Side-chain swaps in a nanobody designed against a Streptomyces DUF6415 protein

The target was a DUF6415 family natural product biosynthesis protein from Streptomyces.

Target sequence: MSTTARGIPDAEAGALPIDLAVMREAAARMPAEGGGAPLSDEDLETLRLQLREHLALLVPAVEAAADGLPEGGEARRSARAFVFAARAHLRLGRGDTRLVRLSVVRKLADSVRTLCGHLERMAAS

Starting nanobody, numbered sequentially rather than by an antibody scheme: EVQLVESGGGLVQAGGSLRLSCVASGITIDDDIMAWYRQPPGNERDWVATIGRFLISYADSVKGRFTVSRDNAKNTLYLQMNSLEPEDTATYYCWDLDNKIWGQGTLVTVSS

Predicted starting complex, target first:
Amino acid sequence: MSTTARGIPDAEAGALPIDLAVMREAAARMPAEGGGAPLSDEDLETLRLQLREHLALLVPAVEAAADGLPEGGEARRSARAFVFAARAHLRLGRGDTRLVRLSVVRKLADSVRTLCGHLERMAAS
Amino acid sequence: EVQLVESGGGLVQAGGSLRLSCVASGITIDDDIMAWYRQPPGNERDWVATIGRFLISYADSVKGRFTVSRDNAKNTLYLQMNSLEPEDTATYYCWDLDNKIWGQGTLVTVSS
Repeated sequence: MSTTARGIPDAEAGALPIDLAVMREAAARMPAEGGGAPLSDEDLETLRLQLREHLALLVPAVEAAADGLPEGGEARRSARAFVFAARAHLRLGRGDTRLVRLSVVRKLADSVRTLCGHLERMAAS
Repeated sequence: EVQLVESGGGLVQAGGSLRLSCVASGITIDDDIMAWYRQPPGNERDWVATIGRFLISYADSVKGRFTVSRDNAKNTLYLQMNSLEPEDTATYYCWDLDNKIWGQGTLVTVSS
């Protein structure tokens, strides 16, 4: 059985909508610096998975929006650089110690905040 | 091998209800970001709803009438459609963002 999807529209033609408020609220559970609310190990793992889900939506949305920007422009280069960083963060494992687990979650939260900012700026232009 | 198969479409009168199913085989859809799209006759495909482990969202045109859900034990995504209107007439497709596969579609026709 082939994936007879030749004539079927694919997802890149219709970007999935992003609710910036929802994604920013999740990222706020792990502030960039200075201790956030104390999280149990279980809640930290839940937040890690949630932020990864948000990035799975944000990365393709930012890429699609950036492709519509002028080639060679600073905005396009910046958006692509942060998409690259977010993908690198998505490749990180959970972490073996609580210190590493916190570091991983902070990186994911930073990527969510950054990509939300890029989408907001590109939508305003 | 790997596929999504929608079912449950058909002809229904305005005000009626249908439940669509999207059964996955060859993959497990646990925690995948899944979406429903629809393509009205002669028109472009429109987003309807998204479900992930931590998020659920709907197009404004279907909020309050449609509910997306998932049964991981059955490896199945659902779309409950209530208070159907003729404007809901379309071929409905499920999409798995994580695996990047579409279903084949199921036709819903809502008559006046």

Every structure and binding effect described here was computed, so each is a presumably sensible estimate and none is a measurement.

Trial 1 made the swap L55Y in CDR2, and predicted binding improved. The binder's Leu55 had rested against target Glu53 and Leu57, with a backbone hydrogen bond to Glu53. Tyr55 kept Leu57, reached target Asp19, Val22, Met23 and His54, and hydrogen-bonded to the backbone of Asp19. The nanobody shifted, and its Trp102 left target Ala11. Tyrosine probably suited this spot because it offers both a broad ring for nonpolar side chains and a hydroxyl for exposed loop backbone. This design became the incumbent, the best so far and the base for further swaps.

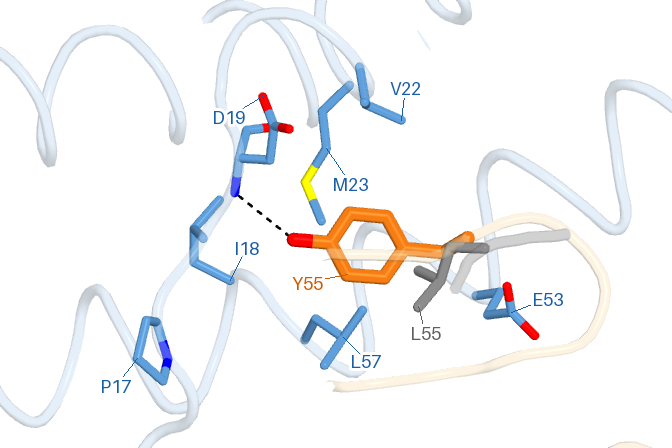
L55Y beside target Asp19, Val22, Met23, Glu53 and Leu57, with the old side chain gray, the new one orange and target residues blue. Throughout, dashed lines are the polar contacts of just the one model drawn; some don't hold up in repeat predictions, and the text doesn't count them.

Trial 2 combined I33R, R53Y, F54Y and W95F, which greatly reduced predicted binding. In the incumbent, binder Ile33, Arg53 and Phe54 all met the target helix around Glu53, while Trp95 in CDR3 lay on target Ala11, Glu12 and Ala13. The variant could not be placed reliably, so no single swap could be blamed, and none was kept.

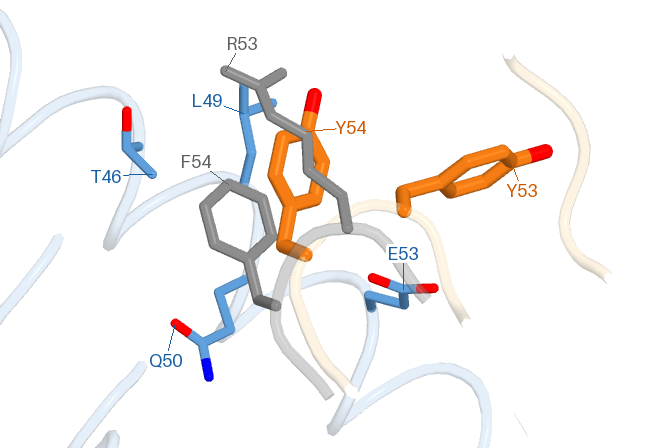
F54Y and R53Y with target Thr46, Leu49, Gln50 and Glu53.

In trial 3, G52A left predicted binding essentially unchanged. The binder's Gly52 had only grazed target Glu53, and alanine's added methyl group settled against it. The extra contact brought no evident benefit, and the incumbent stayed.

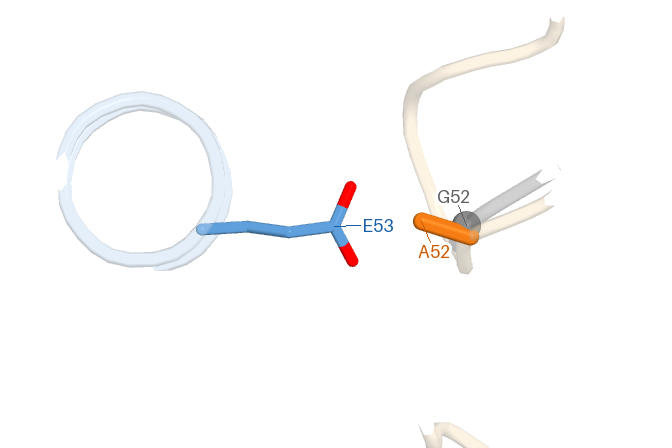
G52A next to target Glu53.

Trial 4 introduced T50Y, F54M, Y55F and K100Y, and predicted binding fell sharply. The swaps removed the binder's Phe54 ring and Tyr55 hydroxyl, enlarged Thr50 beside target Leu16 and Leu57, and replaced Lys100, which had no stable contact. Lost interactions or crowding could have been responsible, but no dependable complex emerged to distinguish them. The set was dropped.

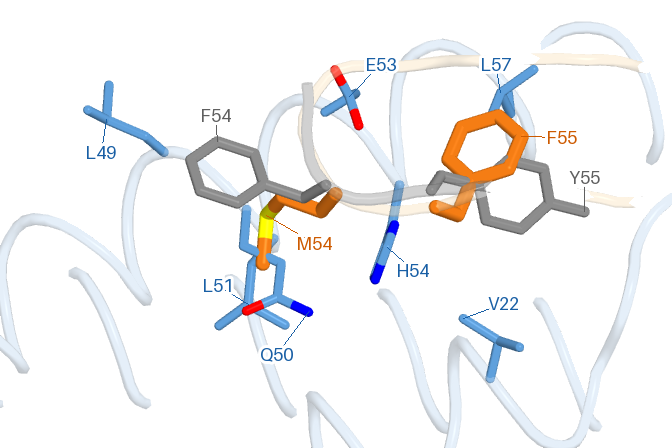
Y55F and F54M overlaid on the earlier pose, near target Val22, Leu49, Gln50, Glu53, His54 and Leu57.

With G52H, F54Y, L97S and K100W in trial 5, predicted binding was greatly reduced. Of the binder residues replaced, only Phe54 had been firmly engaged, lying across target Thr46, Leu49, Gln50 and Glu53. The variant had no trustworthy placement and was discarded. It shared F54Y with trial 2, which cast suspicion on that swap without isolating it.

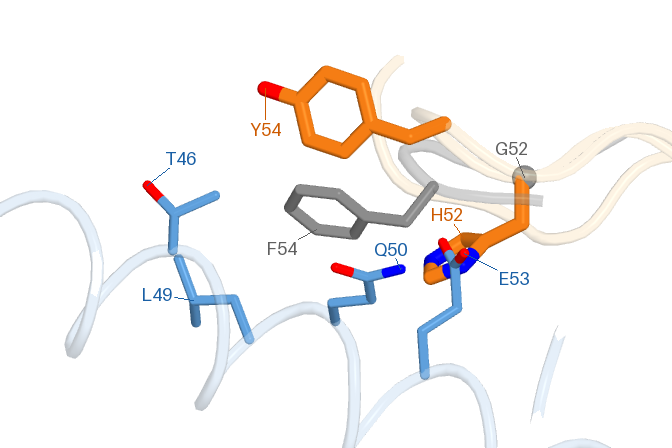
F54Y and G52H overlaid on the earlier pose, with target Thr46, Leu49, Gln50 and Glu53.

Trial 6 brought together D32H, G52A, S57N and D98Y, and predicted binding improved. Binder positions 32 and 98 made no lasting target contact before or after. Ala52 again pressed on target Glu53, and Asn57 brushed target Pro17, Ile18 and Asp19, where serine had brushed only Asp19. The binder's Tyr55 also gained a hydrogen bond to the backbone of target Pro17. A better-seated CDR2 may explain the gain, though no individual swap could be credited. All four were carried into the new incumbent.

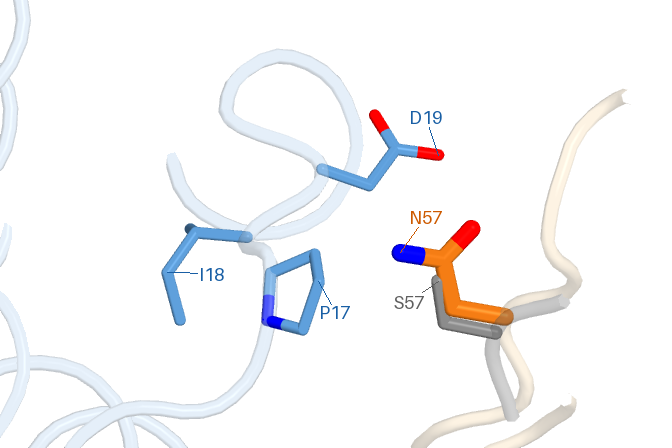
S57N alongside target Pro17, Ile18 and Asp19.

Trial 7 tested A35L, W95F, N99Y and I101Y, with little change in predicted binding. Binder Leu35 sat more fully on target Leu16 than alanine had, and Tyr101 newly reached target Thr4, hydrogen-bonding to its backbone. However, Phe95 lost tryptophan's contacts with target Ala13 and Leu16, binder Tyr37 left Leu16, and Tyr55 gave up target His54 and the Pro17 bond. Position 99 stayed unengaged. Gains and losses plausibly cancelled, and the incumbent remained.

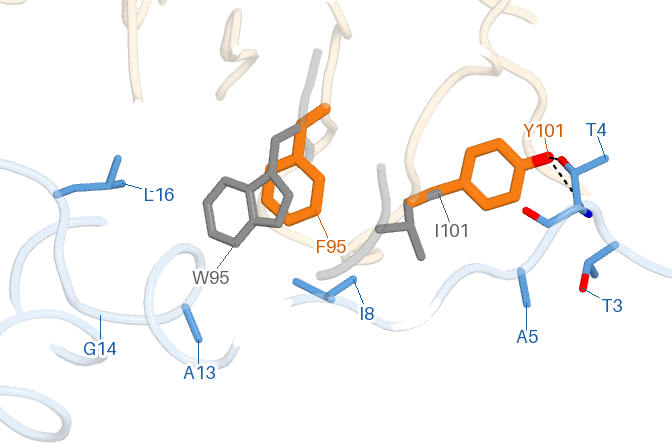
I101Y and W95F with target residues including Thr4, Ala13 and Leu16.

In trial 8, I33R alone reduced predicted binding severely. Ile33 in the binder's CDR1 had fitted against target Glu53, Ala56 and Leu57. Arginine might look like a natural partner for that glutamate, yet no credible bound arrangement was found. The patch probably needs a compact nonpolar side chain rather than a long charged one. The swap was rejected, and it could by itself have accounted for trial 2.

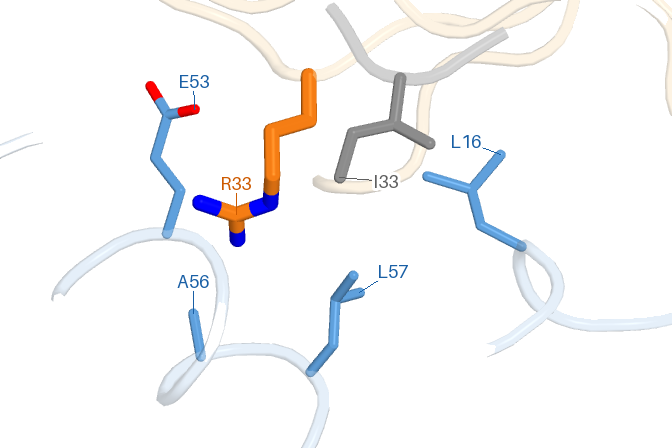
I33R among target Leu16, Glu53, Ala56 and Leu57.

Trial 9 made F54R, and predicted binding was again much reduced. Binder Arg54 kept the backbone hydrogen bond to target Glu53 and still touched Leu49 and Gln50, but lost phenylalanine's packing against Thr46 and Glu53. The bond from binder Tyr55 to target Pro17 also disappeared. A flat nonpolar ring apparently covered this helix face better than a flexible charged chain, and Phe54 stayed.

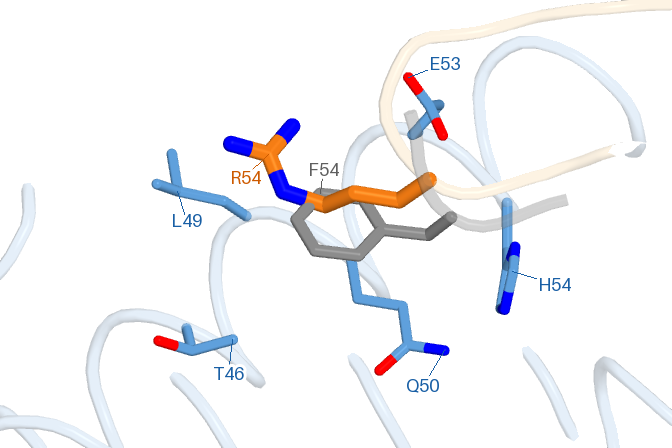
F54R with target Thr46, Leu49, Gln50, Glu53 and His54.

After N99V in trial 10, predicted binding was about the same. Neither asparagine nor valine at this CDR3 position held any consistent contact with the target, so the added nonpolar surface presumably had nothing to cover. The swap was not retained.

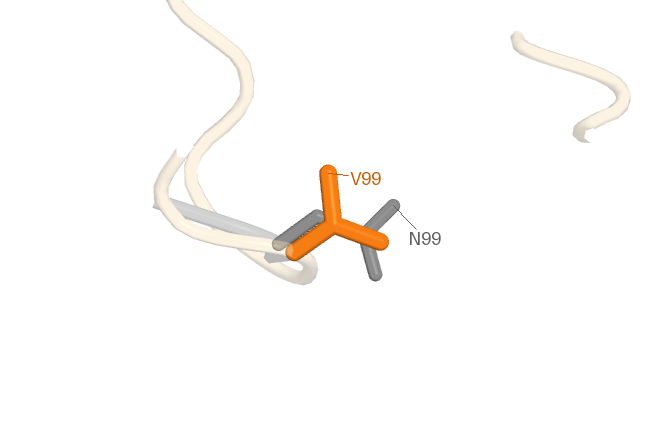
N99V, with no target residue close enough to draw.

Trial 11 combined T50G, F54W, Y55W and I101V, which reduced predicted binding. Binder Gly50 lost threonine's light touch on target Leu16 and Leu57, Trp54 missed target Thr46, and position 101 remained out of contact. Trp55 lay on target Leu16 and Leu57 and bonded to the Pro17 backbone, but abandoned Asp19, Val22, Met23 and His54. As the nanobody moved, its Trp47 replaced Tyr37 on target Leu16 and its Asn57 closed on Pro17. The larger rings may have fitted less well, although neither was tested alone. The incumbent held.

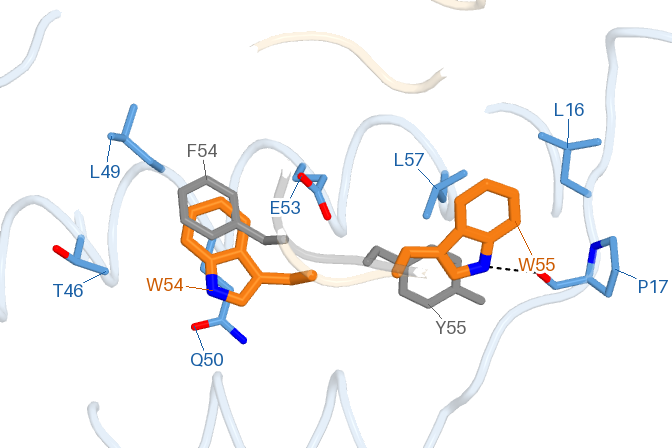
Y55W and F54W near target Leu16, Pro17, Thr46, Leu49, Gln50, Glu53 and Leu57.

Trial 12 introduced I33V, R53K, Y55N and L97D, and predicted binding dropped steeply. The set shortened the binder's Ile33, exchanged the basic residue at 53, removed the Tyr55 ring, and put a charge where Leu97 had skimmed target Gly14, Leu16, Ala56 and Leu57. Loss of nonpolar surface was a plausible cause, but there was no reliable complex to inspect. Nothing was carried forward.

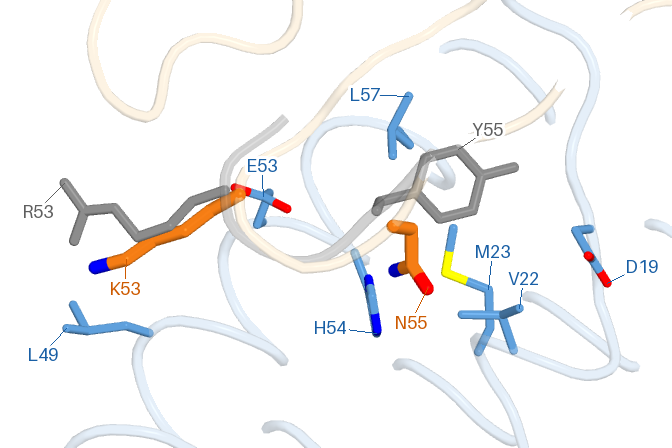
Y55N and R53K overlaid on the earlier pose, near target Asp19, Val22, Met23, Glu53, His54 and Leu57.

In trial 13, the reversal A52G left predicted binding effectively unchanged. Binder position 52 went back to a glancing contact with target Glu53. Together with trial 3, this suggested that the gain in trial 6 came from one or more of the other three swaps. The incumbent kept Ala52.

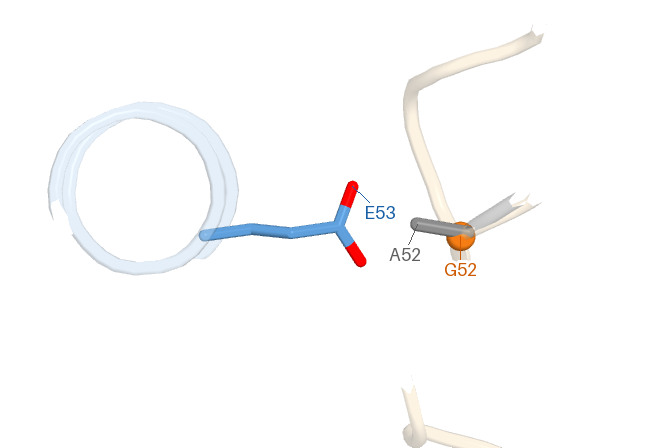
A52G next to target Glu53.

Trial 14 made A35E, T50S, Y55W and I101G, giving a large reduction in predicted binding. Binder Ala35 and Thr50 had both bordered target Leu16, Tyr55 had bridged the target's loop and helices, and Ile101 had no regular partner. A carboxylate beside leucine or the loss of tyrosine could have hurt, but the variant's position was too uncertain to say. It was set aside.

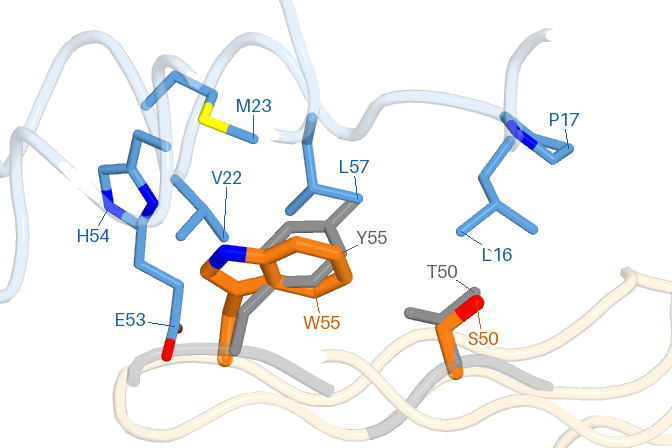
Y55W and T50S overlaid on the earlier pose, near target Leu16, Pro17, Val22, Met23, His54 and Leu57.

With T50D in trial 15, predicted binding was strongly reduced. Binder Thr50 had only skirted target Leu16 and Leu57, whereas Asp50 pressed against Leu16. The nanobody moved, its Phe54 ceased packing against target Glu53, and its Tyr55 picked up Glu53 while losing the hydrogen bonds to target Pro17 and Asp19. Taking water away from a carboxylate is costly when only a nonpolar neighbor replaces it, which may have unsettled CDR2. Thr50 was kept.

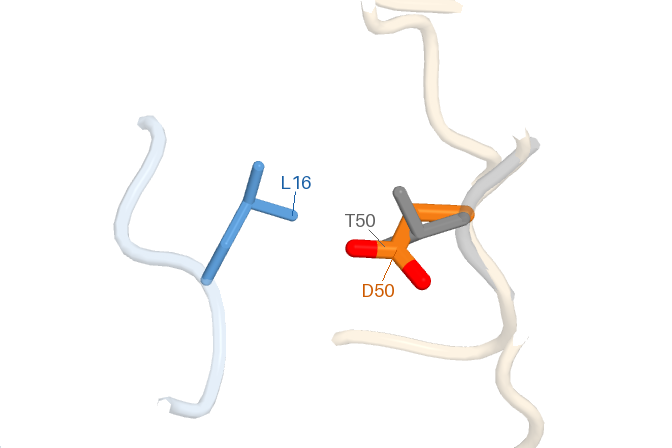
T50D beside target Leu16, with the old binder overlaid on the new pose.

Trial 16 tested Y55L, N57L, W95R and L97W, and predicted binding fell far below the incumbent's. In a shifted complex, the binder's new Leu57 rested on target Pro17, and Trp97 covered target Leu16, Leu57 and Pro60. But Arg95 lost target Ala13 and Leu16, and Leu55 traded tyrosine's whole network for a faint touch on target Glu53. The new contacts apparently could not repay those losses, consistent with trial 1, and the swaps were discarded.

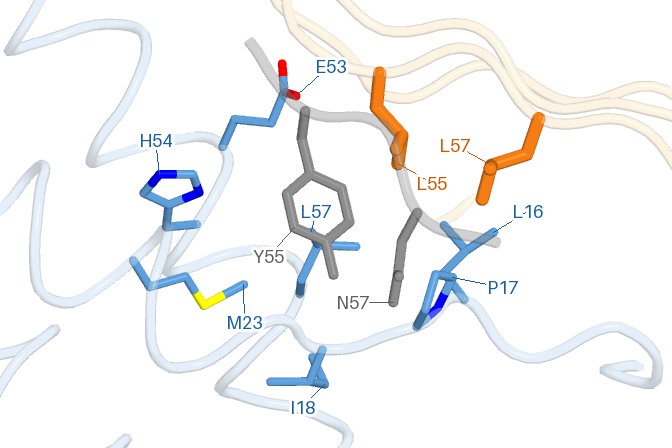
Y55L and N57L with target Leu16, Pro17, Ile18, Met23, Glu53, His54 and Leu57.

The best design overall came from trial 6. It carried D32H, G52A, L55Y, S57N and D98Y, had a confidently modelled interface, and showed greatly improved predicted binding over the start.

Final sequence: EVQLVESGGGLVQAGGSLRLSCVASGITIDDHIMAWYRQPPGNERDWVATIARFYINYADSVKGRFTVSRDNAKNTLYLQMNSLEPEDTATYYCWDLYNKIWGQGTLVTVSS

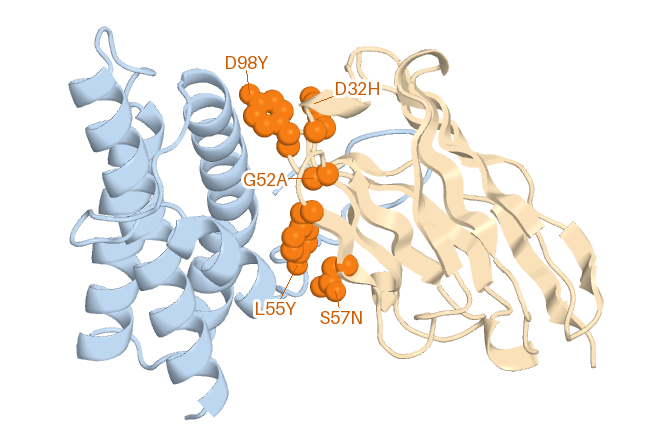
The whole final complex, with the target pale blue, the binder pale orange and side chains that differ from the start as orange spheres.

Against this target, the predictions favored an interface carried by binder positions 33, 54 and 55. Tyrosine at 55 was the only swap to improve predicted binding on its own. In the final design it lay against target Val22, Met23, His54 and Leu57 while bonding to the backbone of Pro17 and Asp19. Position 54 was best served by phenylalanine's ring along the target helix, and position 33 by compact, nonpolar isoleucine. The backbone of binder residues 53 and 54 held target Glu53, while the aromatic binder residues Tyr37, Trp47, Trp95 and Trp102 covered the target loop at Ala13, Leu16 and Pro17.

The predictions argued most clearly against arginine at binder positions 33 and 54 and aspartate at 50, all charges placed beside nonpolar target residues. Every combination that replaced Phe54 or Tyr55 also reduced predicted binding, even when the replacement was aromatic. There was more freedom at binder position 52, which accepted glycine or alanine, and at 99, which lay outside the interface.